The target was a polymerase nucleotidyl transferase domain-containing protein from Ignavibacteriota.

Target sequence: MYSKENVETIIRSFLEAIQNEIHVDGVYLFGSYAKGTPSKYSDIDLAIVSRDFEGIRFFDRKRLIKYIVKVNTDIQLHPFKTDYFTTDDPFVEEIIRTGIRFN

Starting minibinder sequence: MTVVELARKVLAAETEEEARDVVREYFGVSKEVDVEVELYLDKDLYLYFIIRLNGRVVAIYKVPIEESGFPYNQ

The predicted pose of the binder on its target:
Amino acid sequence: MYSKENVETIIRSFLEAIQNEIHVDGVYLFGSYAKGTPSKYSDIDLAIVSRDFEGIRFFDRKRLIKYIVKVNTDIQLHPFKTDYFTTDDPFVEEIIRTGIRFN
Amino acid sequence: MTVVELARKVLAAETEEEARDVVREYFGVSKEVDVEVELYLDKDLYLYFIIRLNGRVVAIYKVPIEESGFPYNQ
Repeated sequence: MYSKENVETIIRSFLEAIQNEIHVDGVYLFGSYAKGTPSKYSDIDLAIVSRDFEGIRFFDRKRLIKYIVKVNTDIQLHPFKTDYFTTDDPFVEEIIRTGIRFN
Repeated sequence: MTVVELARKVLAAETEEEARDVVREYFGVSKEVDVEVELYLDKDLYLYFIIRLNGRVVAIYKVPIEESGFPYNQ
């Protein structure tokens, strides 16, 4: 398990790693770390919102996998094209409501 | 073709429809079948491919990233 400070450091390192790949419009930590209930095996659930995503999850994840490998493999990436990041999607609503924004 | 070969071809696809067609060929299904492929990386550097045909999960394949041909060390 990571402390809150360690999670923040991991997120910041990931954002620095991807900064020349995509324009980041929003960053949210969600899931167990955001709720304060992580276990030993919890992923760091990270929503990345970007105008530069295609909106096709396979390709948006594929584009950033190498940065996950370089920074921390506990990151579970959830990419969102900015136009699709709306509260009409119940998953997005939950992320905004219960998550922690980092930008 | 093998699961590793499927993974390599899906990862090499430049469009969503190209990736879908690779999967359709692998499963021997028609162009009318909707295909969705999800990609995850686990903590042990395995790529997971979750394959849905017409909304139903039909396979979850696990391939070491180093065998996938994916350029992750650039």

All structures and binding outcomes described here were predicted by computation, and none was measured in an experiment.

The first mutant carried Phe70Tyr and was predicted to bind more tightly than the starting binder. In a binder loop, Phe70 had rested against target Lys62 and Ile65. Tyrosine kept those contacts, reached target Lys66, and hydrogen-bonded to the backbone of both lysines. The added hydroxyl probably anchored the ring against the target helix. Elsewhere, binder Leu47 met target Ile65, while binder Tyr40 drew away from target Gln76. This mutant became the template, the design on which further edits were made and against which they were judged.

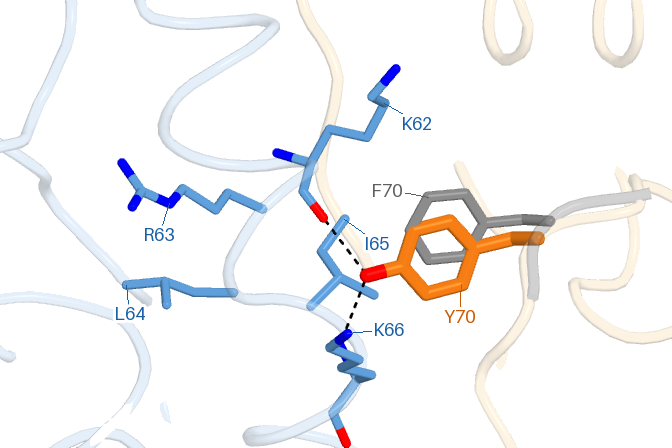
Phe70Tyr beside target Lys62, Ile65 and Lys66, with the old side chain in gray, the new one in orange and target residues in blue. These views use one predicted model apiece and draw its polar contacts as dashes; the text follows the consensus of the predictions, so the two can differ.

Val10Leu and Ala19Leu together improved predicted binding. In the binder's second helix, Ala19 had made no lasting contact, whereas leucine reached target Phe58. In the first helix, Leu10 only grazed that ring, where valine had sat against it. New hydrophobic cover from Leu19 seemed the likelier source of the gain, although neither edit was tried alone. Both entered the template.

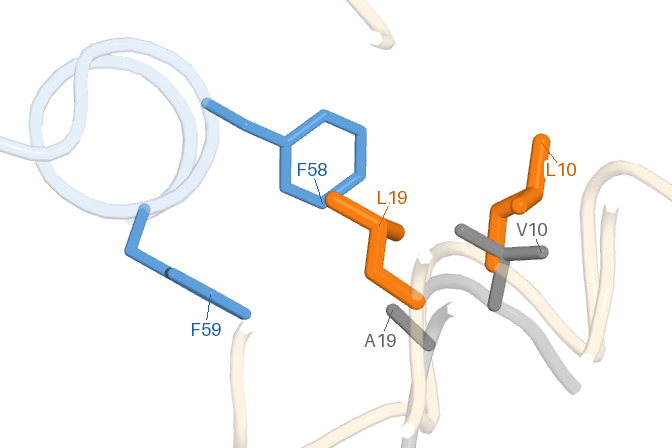
Val10Leu and Ala19Leu with target Phe58 and Phe59.

The combination of Glu16Phe, Leu39Gln, Leu45Ile and Tyr72Trp was strongly disfavored by the calculation. Leu39, on the binder's first strand, had lain against target Phe58, Lys62 and Ile65. Glutamine retained only Phe58, adding a hydrogen bond to its backbone. Binder Ile45 loosened from target Val69, while binder Phe16 and Trp72 kept their predecessors' partners, target Ile56 and Val69. A polar amide in a largely hydrophobic site was a plausible cost, though not an isolated one. The template was kept.

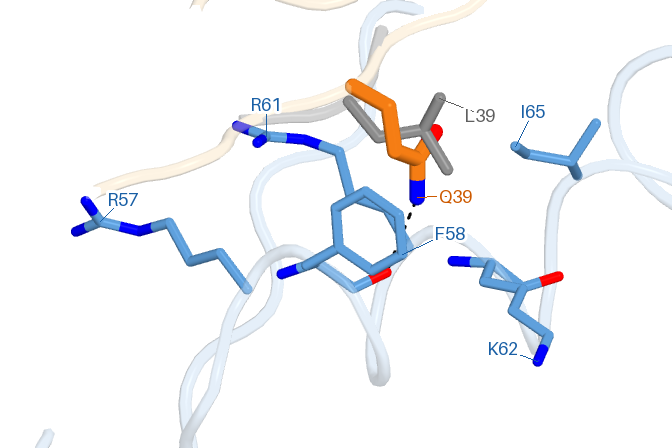
Leu39Gln among target Phe58, Arg61, Lys62 and Ile65.

With Leu11Pro, Glu16Arg, Phe49Val and Tyr70Phe, predicted binding was greatly reduced. Reverting binder position 70 removed the hydrogen bonds to the target helix, and binder Val49 fell short of target Phe58. Binder Pro11 kept a backbone hydrogen bond to target Lys62 but lost leucine's packing there, and it may have strained the first helix. Binder Arg16 still lay against target Ile56. Several losses probably added up, and no edit was retained.

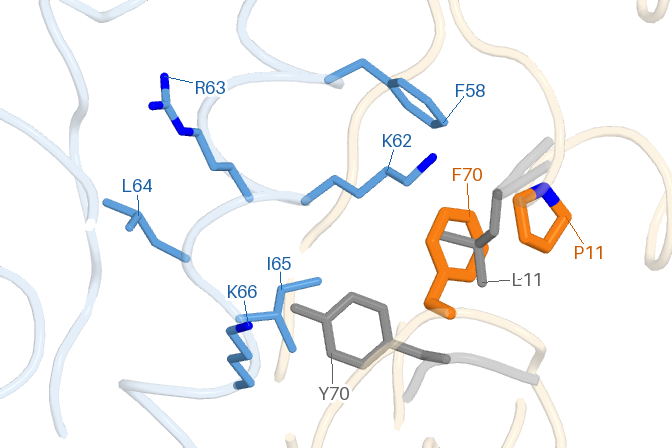
Tyr70Phe and Leu11Pro near target Phe58, Lys62, Ile65 and Lys66.

Leu10Met, Leu45Ser, Phe49Leu and Tyr72Phe left predicted binding essentially unchanged. On the binder's second strand, Ser45 gave up target Val69, and Leu49 only brushed target Phe58. Meanwhile, binder Met10 settled against that phenylalanine, and binder Phe72 touched target Lys66 as well as Val69. The gains may have offset the losses, or these contacts may have mattered little. The template stayed as it was.

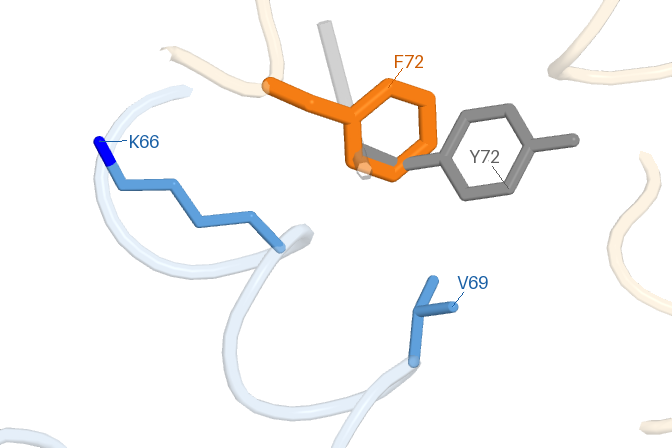
Tyr72Phe with target Lys66 and Val69.

A mutant bearing Leu10Asn, Tyr40Val, Leu41Val and Ile65Thr was predicted to bind much more weakly. On the first strand, binder Val40 scarcely reached target Arg61, although binder Val41 still met target Ile65 and Ile68. Binder Asn10 remained marginal, and the binder's own residue 65 lost its faint contacts. The unedited binder Lys43 lost its salt bridge to target Asp43 and its backbone hydrogen bond to target Thr73, suggesting a disturbance of the loop beyond the strand. A new salt bridge from binder Glu38 to target Arg61 evidently did not compensate, and the edits were dropped.

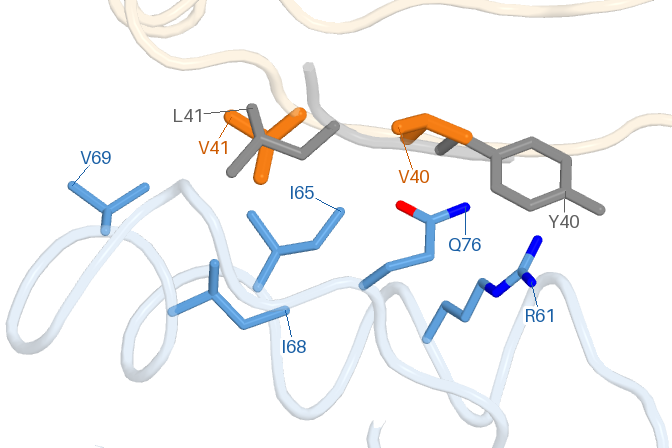
Leu41Val and Tyr40Val with target Arg61, Ile65, Ile68 and Gln76.

Leu41Phe, Lys43Gln, Leu45Met and Tyr70Pro sharply reduced predicted binding. Binder Lys43 had formed salt bridges with target Asp43 and Asp74. Neutral glutamine still hydrogen-bonded to the former but could not pair with either charge. Binder Pro70 lost all of tyrosine's contacts, binder Phe41 shifted from target Ile65 toward Val69 and Thr73, and binder Met45 stayed on target Val69. Weakening two polar anchors at once probably explained much of the decline. The template was unaltered.

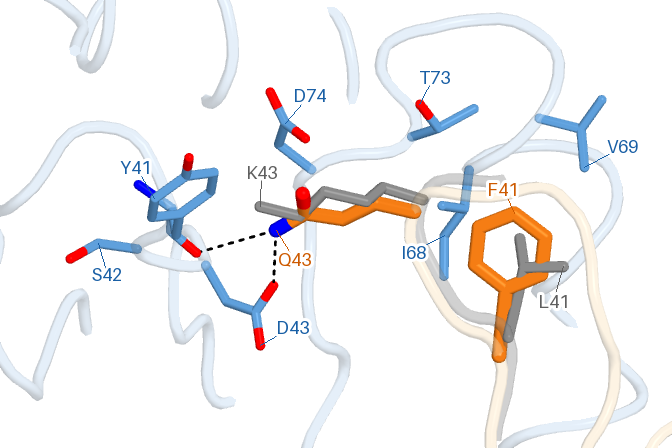
Lys43Gln and Leu41Phe near target Asp43, Ile68, Thr73 and Asp74.

The pair Leu41Trp and Tyr70Trp was disfavored by the calculation. Binder Trp41 gained contact with target Arg61 and a backbone hydrogen bond to target Gln76. Binder Trp70, however, lacked tyrosine's hydrogen bonds, and binder Leu39 and Leu47 both parted from target Ile65. The bulky rings may have crowded their neighbors away from the helix. Neither edit was kept.

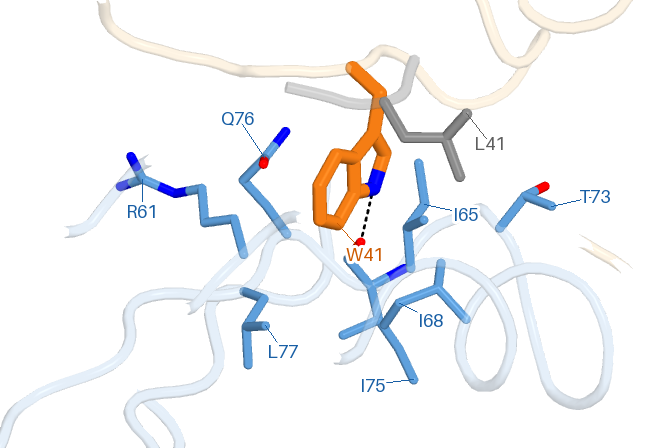
Leu41Trp among target Arg61, Ile65, Ile68 and Gln76.

Ala13Val, Val37Phe, Tyr40Glu and Lys43Phe gave a mutant predicted to bind more weakly. Binder Phe43 preserved the backbone hydrogen bond to target Thr73 but lost the salt bridges and the hydrogen bond to the backbone of target Tyr41. Binder Glu40 only skimmed target Arg61 despite their opposite charges, and contacts at binder positions 13 and 37 were as before. Removing the positive charge beside the target's aspartates was again a likely contributor, and the template stood.

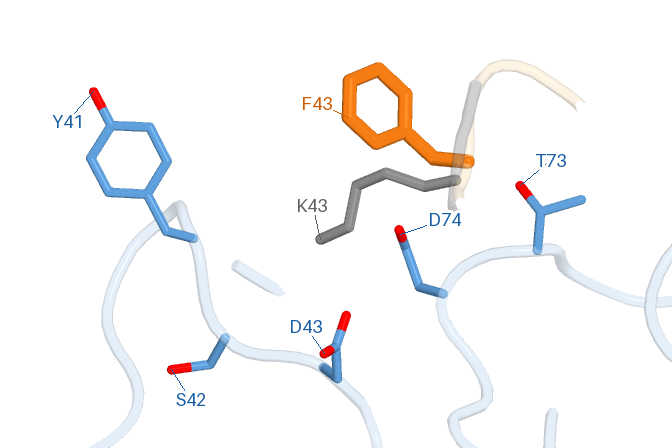
Lys43Phe beside target Tyr41, Asp43, Thr73 and Asp74.

The single edit Glu14Gln made no appreciable difference to predicted binding. Both side chains at this binder loop position only grazed target Phe59, so the charge appeared to matter little there. The edit was not carried forward.

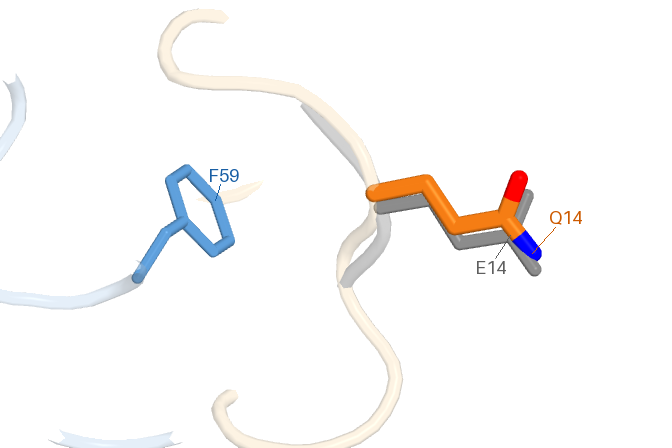
Glu14Gln with target Phe59.

When Glu38Gly, Tyr40Thr, Leu41Lys and Phe49Ile were combined, predicted binding was reduced. Binder Lys41 abandoned target Ile65 and Ile68, a hydrophobic surface poorly suited to a charge. Binder Thr40 and Ile49 lost target Arg61 and Phe58, respectively, and Gly38 may have made the first strand more flexible. The whole binder shifted, separating its Leu39 from target Phe58 and Lys62 and its Lys43 from target Asp43. No single edit could be blamed, and none was retained.

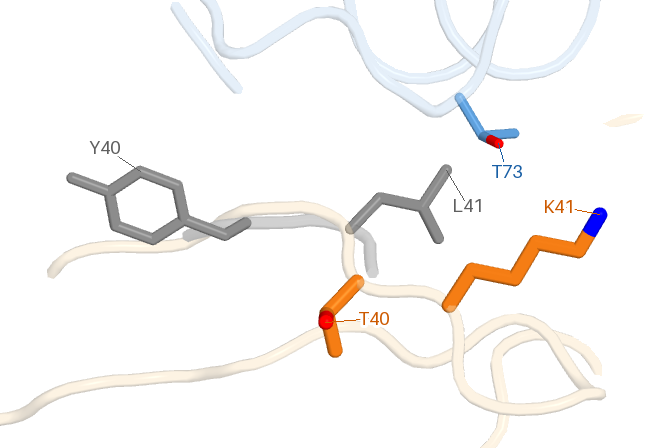
Leu41Lys and Tyr40Thr with target Thr73, the old binder overlaid on the new pose.

Glu32Asp with Tyr40Phe was neither favored nor disfavored by the calculation. Binder loop residue 32 had no stable target contact in either form. Binder Phe40 touched target Arg61 more lightly than tyrosine had, suggesting that neither the hydroxyl nor close packing there was essential. The template remained the same.

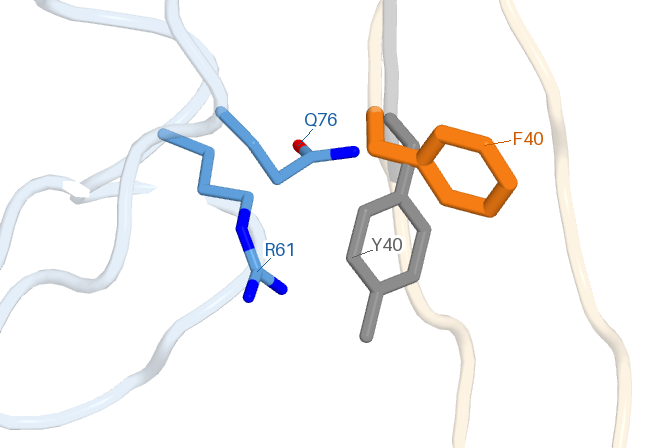
Tyr40Phe near target Arg61 and Gln76.

The mutant with Glu16Leu, Asp42Thr, Tyr48Lys and Lys62Thr was predicted to bind more tightly. Binder Leu16 lay against target Ile56, as glutamate had, but offered a better hydrophobic match. Binder Thr42 brushed target Thr73, and removing its predecessor's negative charge may have eased repulsion from the target's aspartates. Binder residues 48 and 62 stayed off the interface. Binder Leu19 also reached target Phe59, and binder Leu41 target Val69, but both contacts had appeared in disfavored mutants too. The contacts did not single out a cause, and all four edits joined the template.

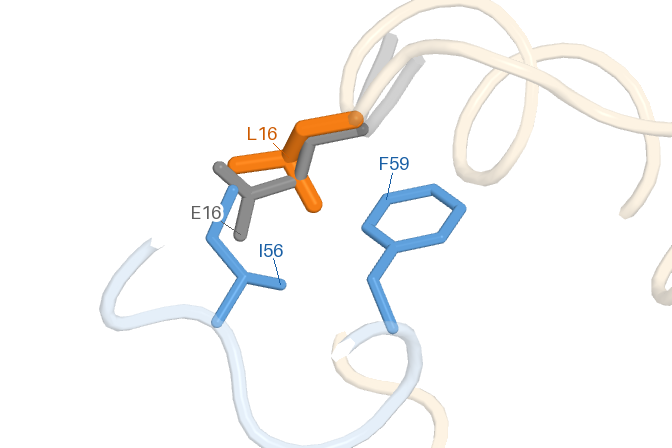
Glu16Leu beside target Ile56 and Phe59.

Tyr72Phe, now on its own, left predicted binding about level. The binder's loop ring stayed on target Val69 and added target Lys66, while binder Pro71 met target Lys62. The hydroxyl seemed dispensable, and the extra contacts brought no clear benefit, so the template kept tyrosine.

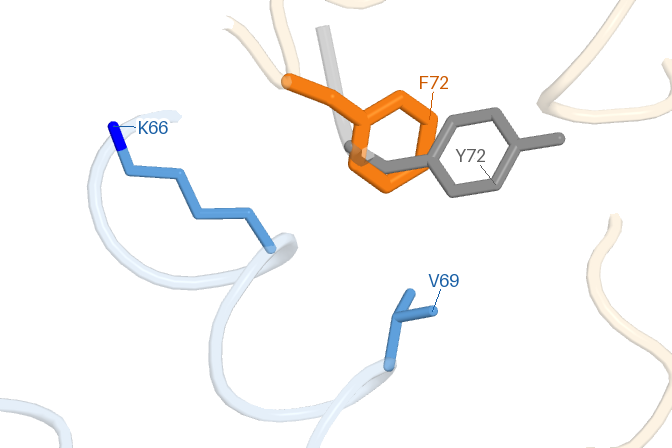
Tyr72Phe alongside target Lys66 and Val69.

After Asp34Glu and Pro71Lys, predicted binding was effectively unchanged. Binder residue 34 made no persistent contact before or after, and binder residue 71 lost only a glancing touch on target Lys66. Both loop positions appeared peripheral, and neither edit was adopted.

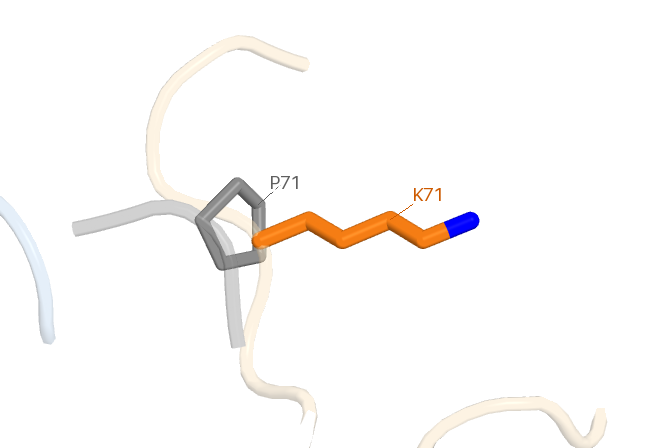
Pro71Lys, with no target residue near enough to be drawn.

Leu19Glu, Leu39Met, Leu41Met and Lys43Leu were together heavily disfavored by the calculation. Binder Leu43 lost every salt bridge and hydrogen bond that lysine had made to the target. Binder Glu19 put a charge against target Phe58 and left Phe59, while binder Met41 slipped off target Ile65 and Ile68. Binder Met39 preserved leucine's contacts. Polar and hydrophobic losses probably both contributed, and the edits were discarded.

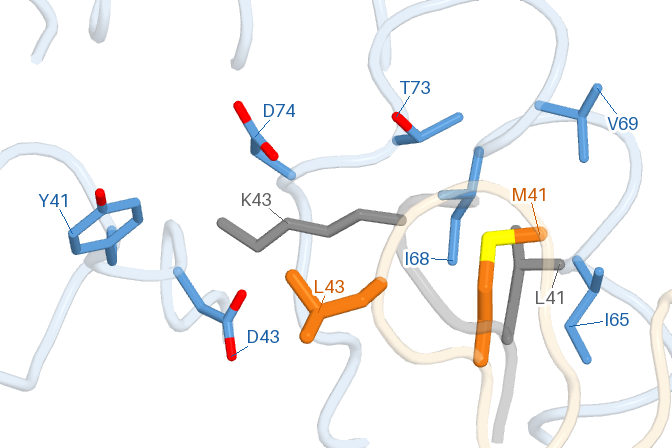
Leu41Met and Lys43Leu among target Asp43, Ile65, Ile68, Thr73 and Asp74.

The best design overall was the template carrying Val10Leu, Glu16Leu, Ala19Leu, Asp42Thr, Tyr48Lys, Lys62Thr and Phe70Tyr. It was predicted to bind far more tightly than the starting binder, and its interface was modelled with confidence.

Final sequence: MTVVELARKLLAAETLEELRDVVREYFGVSKEVDVEVELYLTKDLYLKFIIRLNGRVVAIYTVPIEESGYPYNQ

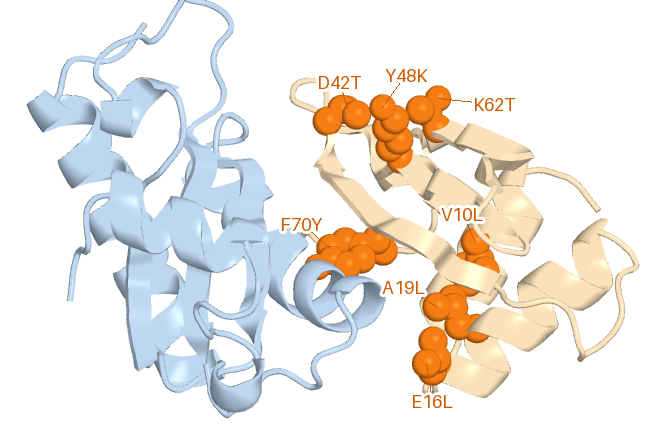
The final complex, with the target in pale blue, the binder in pale orange and side chains that differ from the start as orange spheres.

Against this target, the predictions favored a hydrophobic face held by two polar anchors. Binder Leu16 covered target Ile56, and binder Leu19, Val37, Leu39 and Phe49 surrounded target Phe58. Leucines at binder positions 39, 41, 45 and 47 lined the helical patch of target Ile65, Ile68 and Val69. One anchor was binder Tyr70, which hydrogen-bonded to the target helix backbone and was the only gain isolated by a single edit. The other, inferred from combined edits, was binder Lys43, paired with target Asp43 and Asp74.

The calculation tolerated the substitutions tried at binder positions 14, 32, 34 and 71, phenylalanine at 40 or 72, and, in one combination, smaller residues at 45 and 49. It disfavored mutants that replaced binder Tyr70, Lys43 or Leu41, put polar side chains at 19 or 39, or removed the ring at 40, although each of those edits came with others.